The target is a bacterial protein of the nuclear transport factor 2 family, whose members share a compact fold built around a curved beta sheet. The sequence here may be one domain of a longer protein. All structures and binding effects below were computed with a model, not measured.

Target sequence: MNTAEGVLDLHRVAINDRDLEAYRATMHFPFTYQNYSGVALTIATAADVGSAAQLPWNIILRSDPKWRQTTFDTVEAVARSVSSAVFKVRFRRIDDGGRASGAYQAIWIATFRDGRWGIQFRHNLGLEEA

Starting binder sequence: DDDEDDDDDEDEDDEEEEEFLRRQIEVYKEAMETLREVIEEILEGGDGDDDDDKDVIEILREYLRFLERQLKKILRKYDRLQRSH

Predicted complex (target, then binder):
């Protein structure tokens, strides 16, 4: 993963594909996920992904069984350092009939470690107009 | 006969749960430390707009506060487990 933007897109694509190996390859650990309703998930190591930790497509499908994929409206790097990039992400969920949800907002944080960028944090802030 | 065997799993289940909680404590502490480092890096070397940095820092500090609350819950579970022995 050569850029923070590149790994962010690969992470989204891995979630859309339900591809555990690709998903894990885009991550850094410890990894945390949080959303606006108090769901919190912290994964200590790559080996814990999929075996001990709930996968993002399982979380999404449980609340939205018709979800098929997530698309980005905008991805904005709002802060950067030599080893961190913080993105504001506006995204939508597309259902099995091709219909788009309202816009969601999220913060995704990529970090540079071990010679590569990886996603370290995701925080789903919820619907923009809730 | 439903839960007559509430003692049959206490020592081994408690030991496994204690180790799980201990690992969770370490993971949350590491996650919080990493988040603090991200915040510090943004404050020290940010090249973007200062207004965008302020908004992001506020969100990250609220996230850090959330992690602190989760860690406190885990610590309470850990303390209760140790006192039950």
């Amino acid at each position: 993963m050569n850029t923070a933007e590149g790994v962010l897109d690969l992470h989204r694509v891995a979630i859309n594909d339900r591809d555990l190996e690709a998903y894990r390859a885009t991550m850094h650990f410890p990894f945390t996920y949080q959303n606006y309703s108090g769901v919190a998930l912290t994964i200590a190591t790559a080996a814990d992904v999929g075996s001990a930790a709930q996968l993002p497509w399982n979380i999404i499908l449980r609340s939205d069984p018709k979800w098929r994929q997530t698309t980005f409206d905008t991805v904005e790097a709002v802060a950067r350092s030599v080893s961190s990039a913080v993105f504001k992400v506006r995204f939508r969920r597309i259902d099995d009939g091709g219909r788009a949800s309202g816009a969601y907002q999220a913060i995704w944080i990529a970090t540079f470690r071990d010679g590569r960028w990886g996603i370290q944090f995701r925080h789903n802030l919820g619907l923009e107009e809730a | 006969d439903d839960d007559e065997d509430d003692d049959d799993d206490e020592d081994e289940d408690d030991e496994e749960e204690e180790e799980f909680l201990r690992r969770q404590i370490e993971v949350y502490k590491e996650a919080m430390e990493t988040l603090r480092e991200v915040i510090e890096e943004i404050l020290e070397g940010g090249d973007g707009d200062d207004d965008d940095d302020k908004d992001v820092i506020e969100i990250l500090r609220e996230y850090l506060r959330f992690l602190e609350r989760q860690l406190k819950k885990i610590l309470r579970k850990y303390d209760r487990l140790q006192r039950s022995h």

The target's site is mostly strand surface. Thr32, Tyr33, Gln34, Leu41, Thr42, Val78, Ala79, Ser84, Val86, Ile107, Ile109, Thr111, Arg113, Gln120, Phe121, Arg122 and His123 lie in strands. Loops add Pro30, Gly38, Val39, Ala40, Ala44, Thr45, Ser81 and Ser83, and a helix supplies Asp48. The site therefore mixes greasy patches with hydroxyl groups, two positive arginines and one acid. The binder is an 85-residue minibinder with two helices joined by an acidic loop. Each trial changed the best design so far, called the incumbent.

Trial 1 made the mutation Val56Leu in the binder's second helix. The starting design had no reliably modelled pose, so nothing certain could be said about what Val56 touched. Predicted binding was reduced, and the starting design stayed the incumbent. Leu56 had no dependable placement either, so the contacts offer no explanation.

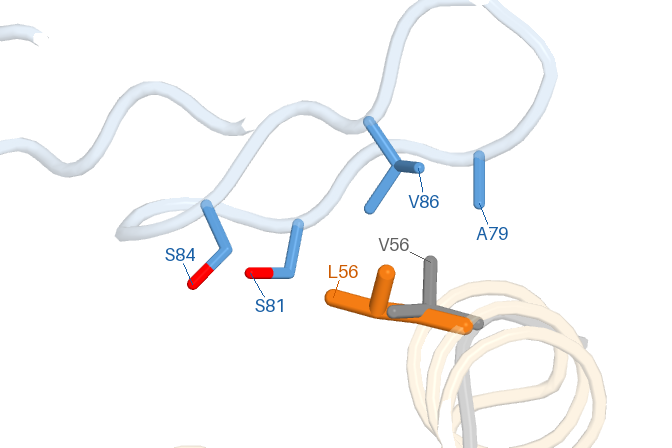
Val56Leu, with the old binder laid onto the new pose: old side chain gray, new one orange, and the target's Ala79, Ser81, Ser84 and Val86 blue. Here and below, any dashes link polar atoms that lie close in one sampled model; the discussion ignores those that don't recur across predictions.

Trial 2 paired Asp47Asn, in the loop between the binder's helices, with Val56Leu. The first mutation removes a negative charge; the second lengthens a greasy side chain. Neither old residue had a trustworthy contact. The pair was predicted to bind more weakly than the incumbent, which was kept. With both new residues also uncertainly placed, no cause could be read from the model.

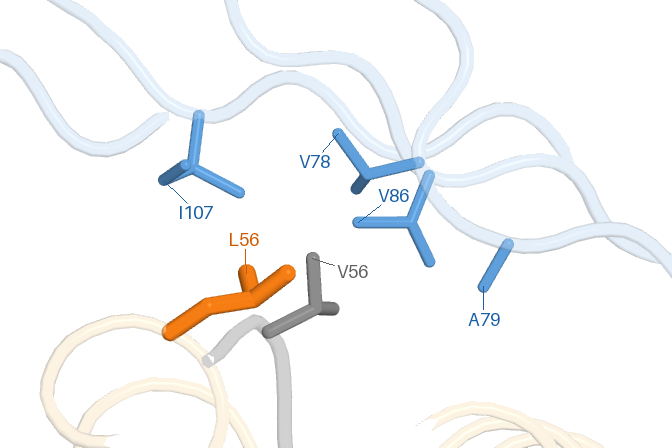
Val56Leu from the paired trial, near the target's Val78, Ala79, Val86 and Ile107.

Trial 3 combined Thr34Ile in the first helix with Ile74Leu in the second. Again, the incumbent gave no reliable view of either old residue. Predicted affinity rose by a large margin, and both mutations were carried forward. Ile34 now lay against the target's Arg113, Gln120 and Phe121, while Leu74 made no lasting contact with the target. Replacing a polar side chain with a greasy one probably suited the surface around Phe121, though the trial did not separate the two mutations.

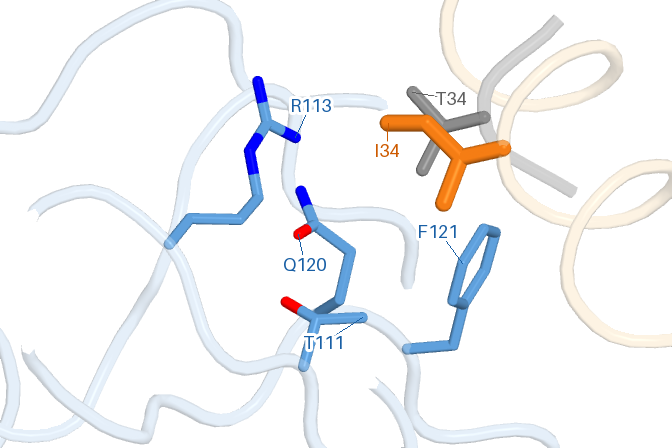
Thr34Ile, with the target's Thr111, Arg113, Gln120 and Phe121.

Trial 4 tested Ala31His/Leu67Ile. In the new incumbent, binder Ala31 made slight contact with the target's Pro30, Thr32 and Phe121, and Leu67 lightly met Thr32 and Phe121. The predicted effect was strongly negative, so the incumbent was unchanged. His31 rested against Thr32 and Gln120, but Ile67 had no stable contact. Val27 gained Pro30, while Arg23 lost its salt bridge with the target's Asp48 and Ile34 lost Phe121. Those two losses may have outweighed the gains.

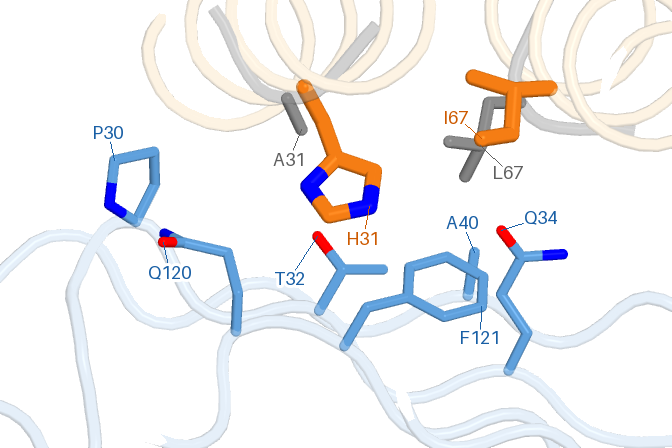
Ala31His and Leu67Ile, near the target's Pro30, Thr32, Gln34, Ala40, Gln120 and Phe121.

Trial 5 returned to Val56Leu alone, now that the incumbent had a readable interface. Val56 sat against the target's Val78. Predicted binding was much weaker, and valine stayed. Leu56 still met Val78 and added Val86, so the listed contacts do not account for the drop; perhaps the bulkier side chain fitted less well.

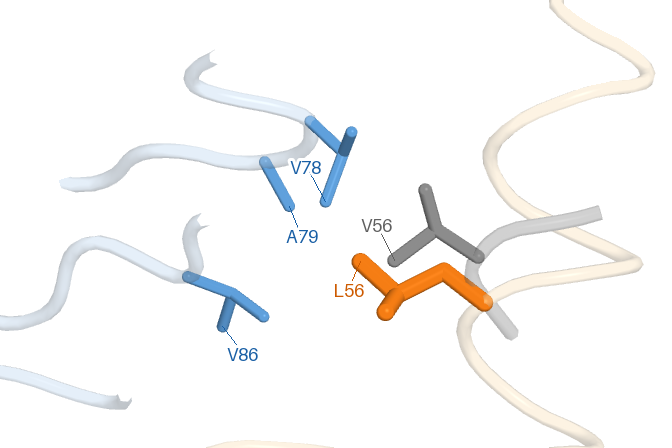
Val56Leu, with the target's Val78, Ala79 and Val86.

Trial 6 joined Arg23Thr to Val56Leu. Binder Arg23, in the first helix, formed a salt bridge with the target's Asp48, and Val56 covered Val78. Predicted affinity fell sharply, leaving the incumbent in place. Neither new residue was placed with any certainty. Threonine has no charge to pair with Asp48, which may have contributed, but Val56Leu had already done badly alone.

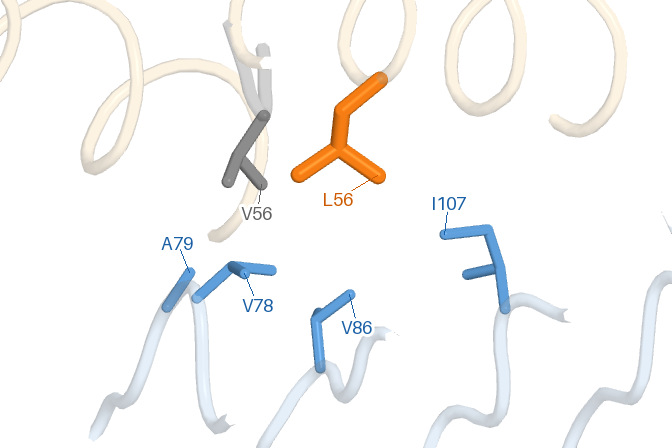
Val56Leu from the trial with Arg23Thr, near the target's Val78, Ala79, Val86 and Ile107.

Trial 7 made Ala31Met/Phe66Tyr. Ala31 had its slight contacts with the target's Pro30, Thr32 and Phe121, while Phe66, on the second helix, lay over Gln34, Gly38 and Ala40. The model predicted far weaker binding, and neither mutation was kept. The new interface could not be modelled dependably. Methionine's extra bulk and tyrosine's added hydroxyl are both possible culprits, and the trial cannot choose between them.

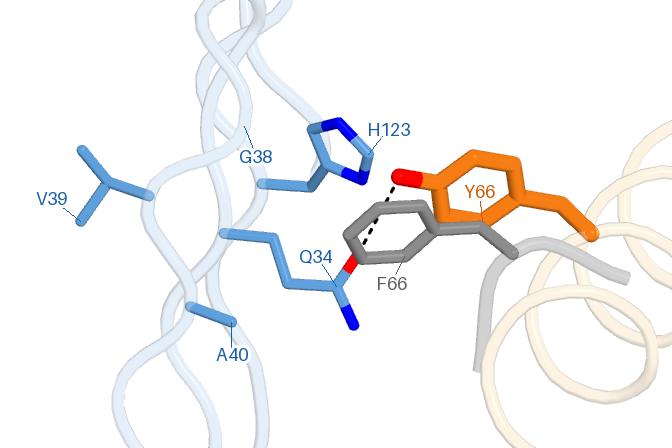
Phe66Tyr, near the target's Gln34, Gly38, Val39, Ala40 and His123.

Trial 8 tested Glu41Asn by itself. Near the end of the first helix, Glu41 hydrogen-bonded to the target's Ser81 and Ser83 and also lay against Ser81. Predicted binding was greatly reduced, so glutamate remained. Asn41 had no reliably modelled contact. Asparagine is polar but shorter and uncharged, so it probably could not replace glutamate's hold on the serines.

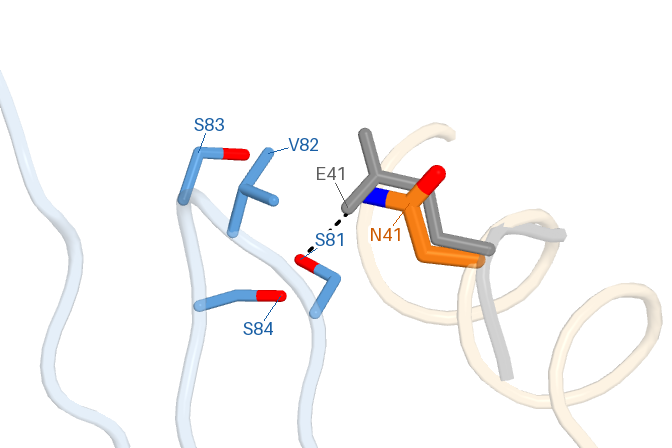
Glu41Asn, with the target's Ser81, Val82, Ser83 and Ser84.

Trial 9 combined Arg23His with Glu41Val, altering both the residue paired with the target's Asp48 and the one bonded to Ser81 and Ser83. The predicted effect was heavily negative, and the incumbent stood. His23 made only passing contact with Ala44, while Val41 lay against Ala79, Arg80 and Ser81. Elsewhere, Ile42 gained Val86, Asp52 formed a salt bridge with the target's Lys88, and Ile59 reached His123; Ile34 lost Phe121 and Val38 lost Ser84. The likeliest cost was the loss of two polar attachments, which greasy contact from Val41 did not replace.

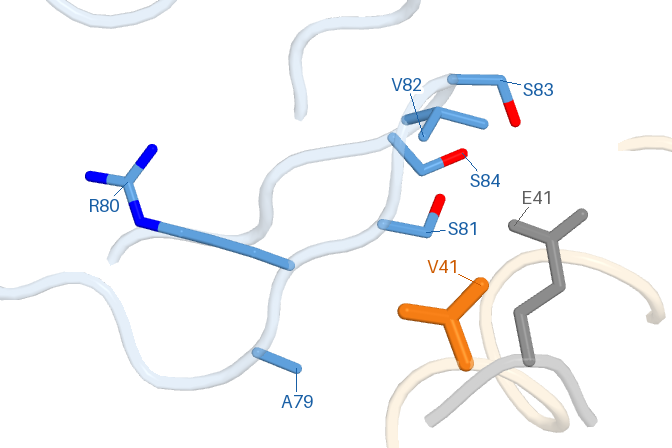
Glu41Val, near the target's Ala79, Arg80, Ser81, Val82, Ser83 and Ser84.

Trial 10 made Glu41Tyr/Leu67Gln. Glu41 held Ser81 and Ser83 as before, and Leu67 lightly met Thr32 and Phe121. Predicted affinity dropped by a wide margin, and both old residues were retained. Neither replacement was confidently placed. Tyrosine brings bulk without glutamate's charge, and glutamine puts a polar group where a greasy one had been; either could have hurt.

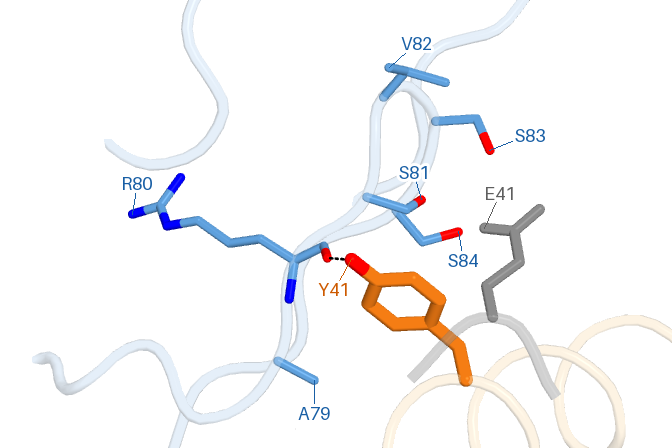
Glu41Tyr, with the target's Ala79, Arg80, Ser81, Val82, Ser83 and Ser84.

Trial 11 changed one residue, Val27Ala, in the first helix. Val27 lay against the target's Thr42 and Ala44. Predicted binding was improved, and Ala27 entered the incumbent. It kept Ala44 but gave up Thr42, so the contact list alone does not explain the gain. A smaller side chain may simply have fitted better there.

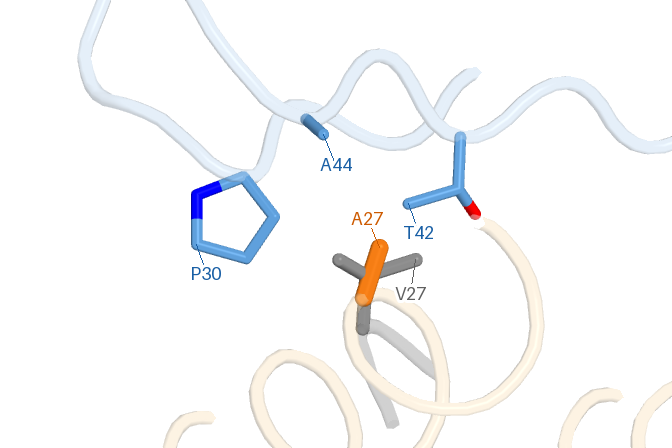
Val27Ala, near the target's Pro30, Thr42 and Ala44.

Trial 12 tried Arg23His/Phe66Ser. Arg23 was paired with the target's Asp48, and Phe66 covered Gln34 and Ala40. Predicted binding was essentially unchanged, so the incumbent was kept. His23 only grazed Ala44, but Ser66 hydrogen-bonded to Gln34 and Tyr28 gained a hydrogen bond to Thr42. These new polar contacts may have offset the lost salt bridge and greasy contact.

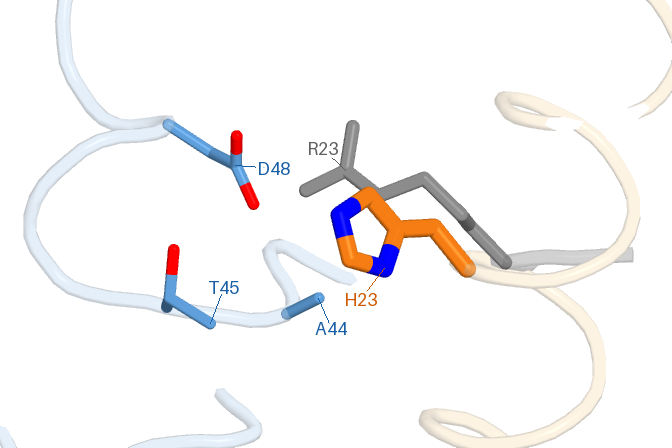
Arg23His, with the target's Ala44, Thr45 and Asp48.

Trial 13 paired Ala27Leu with Ile42Leu, both in the first helix. Ala27 met the target's Ala44, and Ile42 met Ala79. Predicted binding came out far weaker, and neither leucine was carried forward. Yet contacts increased: Leu27 touched Thr42 and Ala44, Leu42 touched Ala79, Arg80 and Ser81, and Leu60 gained Val86. The contacts do not explain the result, which shows that more of them need not mean a better prediction.

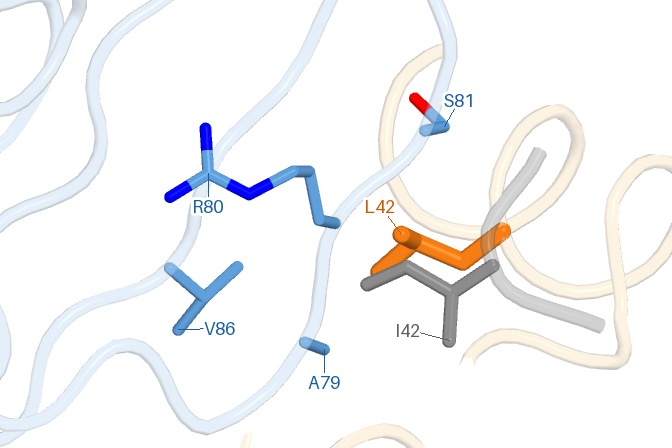
Ile42Leu, near the target's Ala79, Arg80, Ser81 and Val86.

Trial 14 made Asp52Lys/Phe66Ile. Asp52, near the start of the second helix, had no stable target contact; Phe66 lay over the target's Gln34 and Ala40. Predicted affinity rose, and both mutations joined the incumbent. Lys52 still had no stable contact, while Ile66 settled against Val39 and Ala40. Tyr28 gained contact with Leu41 and a side-chain hydrogen bond to the backbone of Thr42, and Tyr63 gained one to the backbone of Thr32. The smaller Ile66 may have suited this greasy patch, but the share owed to each mutation is unknown.

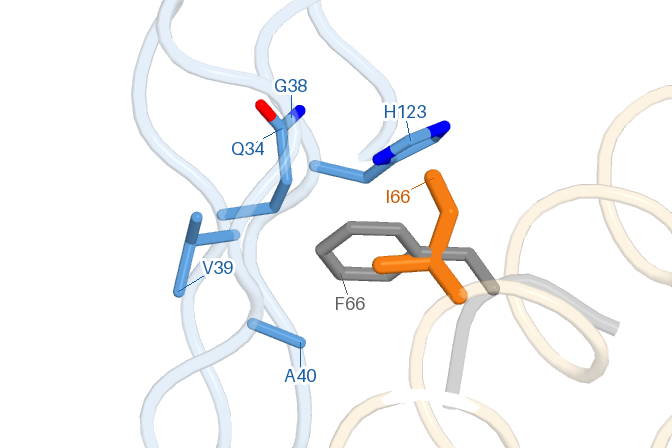
Phe66Ile, with the target's Gln34, Gly38, Val39, Ala40 and His123.

Trial 15 changed two tyrosines, Tyr28Asn/Tyr63Trp. Tyr28's side chain bonded to the backbone of the target's Ala40 and Thr42 and lay against Ala40, Leu41 and Thr42. Tyr63 bonded to the backbone of Thr32 and Arg122 while covering Thr32, Gln34, Phe121, Arg122 and His123. The pair was predicted to bind less well, so both tyrosines stayed. Asn28 only brushed Thr42. Trp63 covered Ile109, Phe121, Arg122 and His123, but the hydrogen bonds were gone. Val38 also lost Ile109, and Leu67 lost Thr32 and Ala40. Losing the tyrosines' mix of aromatic surface and hydroxyl is a plausible cause.

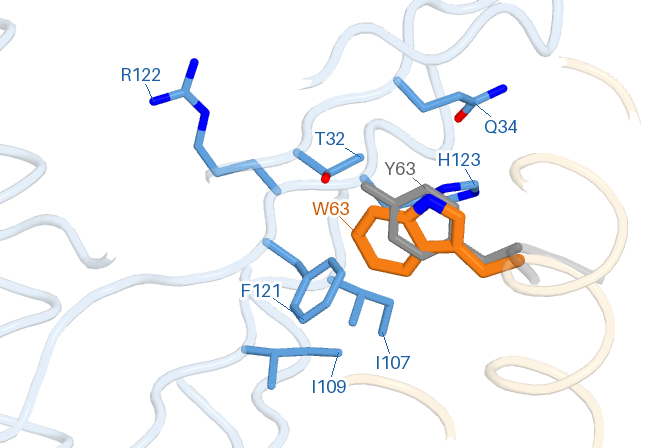
Tyr63Trp, near the target's Thr32, Gln34, Ile107, Ile109, Phe121, Arg122 and His123.

Trial 16 joined Val38Pro to Glu41Ser. Val38 lay against the target's Ser84 and Ile109; Glu41 bonded to Ser81, Ser83 and Ser84. Predicted binding was severely reduced, and the incumbent was retained. Pro38 made only faint contact with Ser84, Val86 and Ile109, and Ser41 bonded instead to the backbone of Arg80. Ile59 gained Leu125, but Tyr63 lost its bond to Arg122 and Leu67 lost Thr32. Proline tends to disrupt helices, and serine lacks glutamate's charge and length, so both changes are suspects.

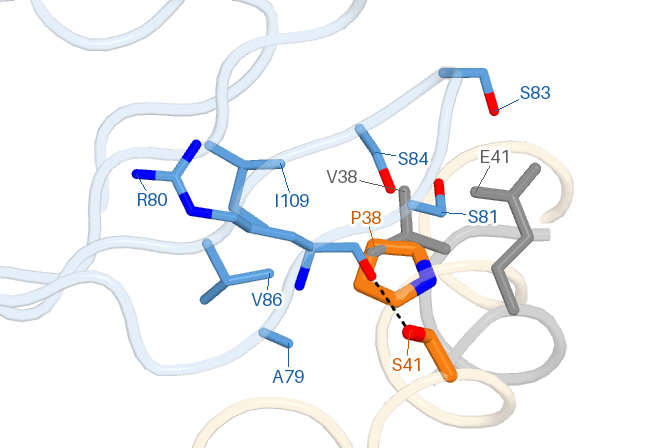
Val38Pro and Glu41Ser, with the target's Ala79, Arg80, Ser81, Ser83, Ser84, Val86 and Ile109.

Trial 17 tested Gln24Arg/Tyr63Phe. Gln24's side chain bonded to the backbone of the target's Thr42, and Tyr63 had the bonds and broad contacts already described. The predicted effect was close to neutral, so neither mutation was adopted. Arg24 lightly met Leu41, and Phe63 kept Thr32, Phe121 and His123. Phe20 gained the target's Ala52 and Ile66 gained Gln34, while Val38 lost Ile109. The retained aromatic ring may have helped make up for the missing hydroxyl.

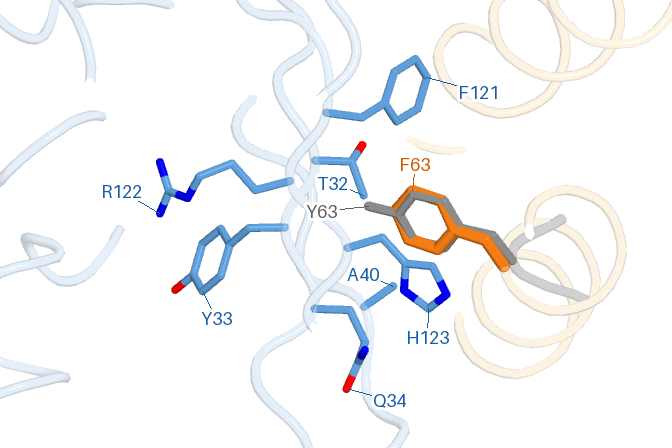
Tyr63Phe, near the target's Thr32, Tyr33, Gln34, Ala40, Phe121, Arg122 and His123.

Trial 18 made Ala27Asp/Ile66Val. Ala27 lay against the target's Ala44, and Ile66 against Val39 and Ala40. Predicted binding was far weaker, and the incumbent stayed. Neither new residue was reliably placed. A charged aspartate beside Ala44 is a likely problem, though the slightly smaller Val66 may have contributed.

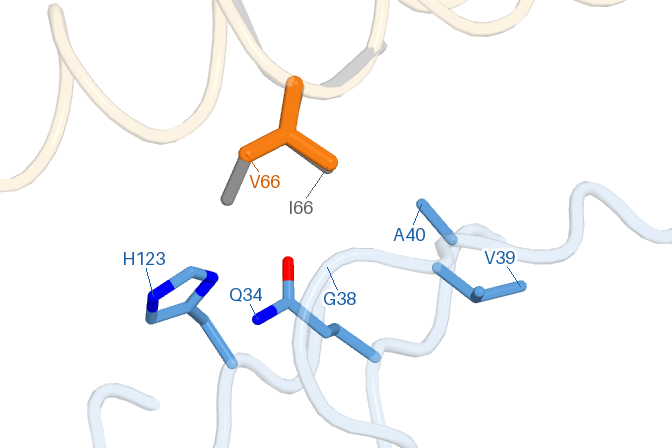
Ile66Val, with the target's Gln34, Gly38, Val39, Ala40 and His123.

The overall best was the design from trial 14, carrying Val27Ala, Thr34Ile, Asp52Lys, Phe66Ile and Ile74Leu. Its predicted binding was far stronger than the starting design's, and its interface was modelled with confidence.

Best design's sequence: DDDEDDDDDEDEDDEEEEEFLRRQIEAYKEAMEILREVIEEILEGGDGDDDKDKDVIEILREYLRILERQLKKLLRKYDRLQRSH

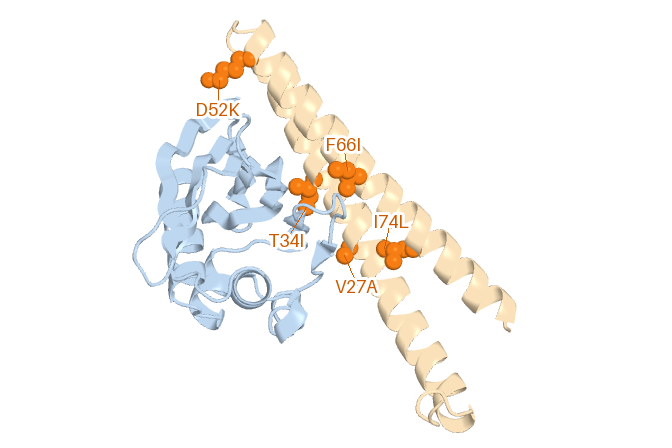
The whole complex, with the target pale blue, the binder pale orange, and the side chains that differ from the start shown as orange spheres.

What did this target want from a binder, as far as the predictions go? They most clearly favored glutamate at 41, facing the target's Ser81, Ser83 and Ser84: asparagine failed alone, and valine, tyrosine and serine failed in pairs. They also favored valine at 56 against Val78, since leucine did worse every time, twice by itself. At 27, beside Ala44, a small, uncharged alanine was preferred; valine was weaker in a direct comparison, and leucine and aspartate sat in poor pairs.

A greasy isoleucine at 34 suited the area around Phe121, and isoleucine at 66 suited Val39 and Ala40, though each arrived with a second mutation. Position 63 favored an aromatic residue, with tyrosine adding hydrogen bonds and phenylalanine seemingly tolerated. Tyrosine at 28, valine at 38 and leucine at 67 were supported only by paired trials, as was a small alanine at 31. Arginine at 23 matched the target's Asp48, but its importance was less certain, because histidine appeared in one neutral pair. Glu30, never varied, formed a salt bridge with Arg113 and was worth keeping.

The predictions advised against removing the charge at 41, adding bulk at 27 or 56, and placing proline within the first helix, the last with some doubt. They also warned against judging a mutation by how many contacts it gains.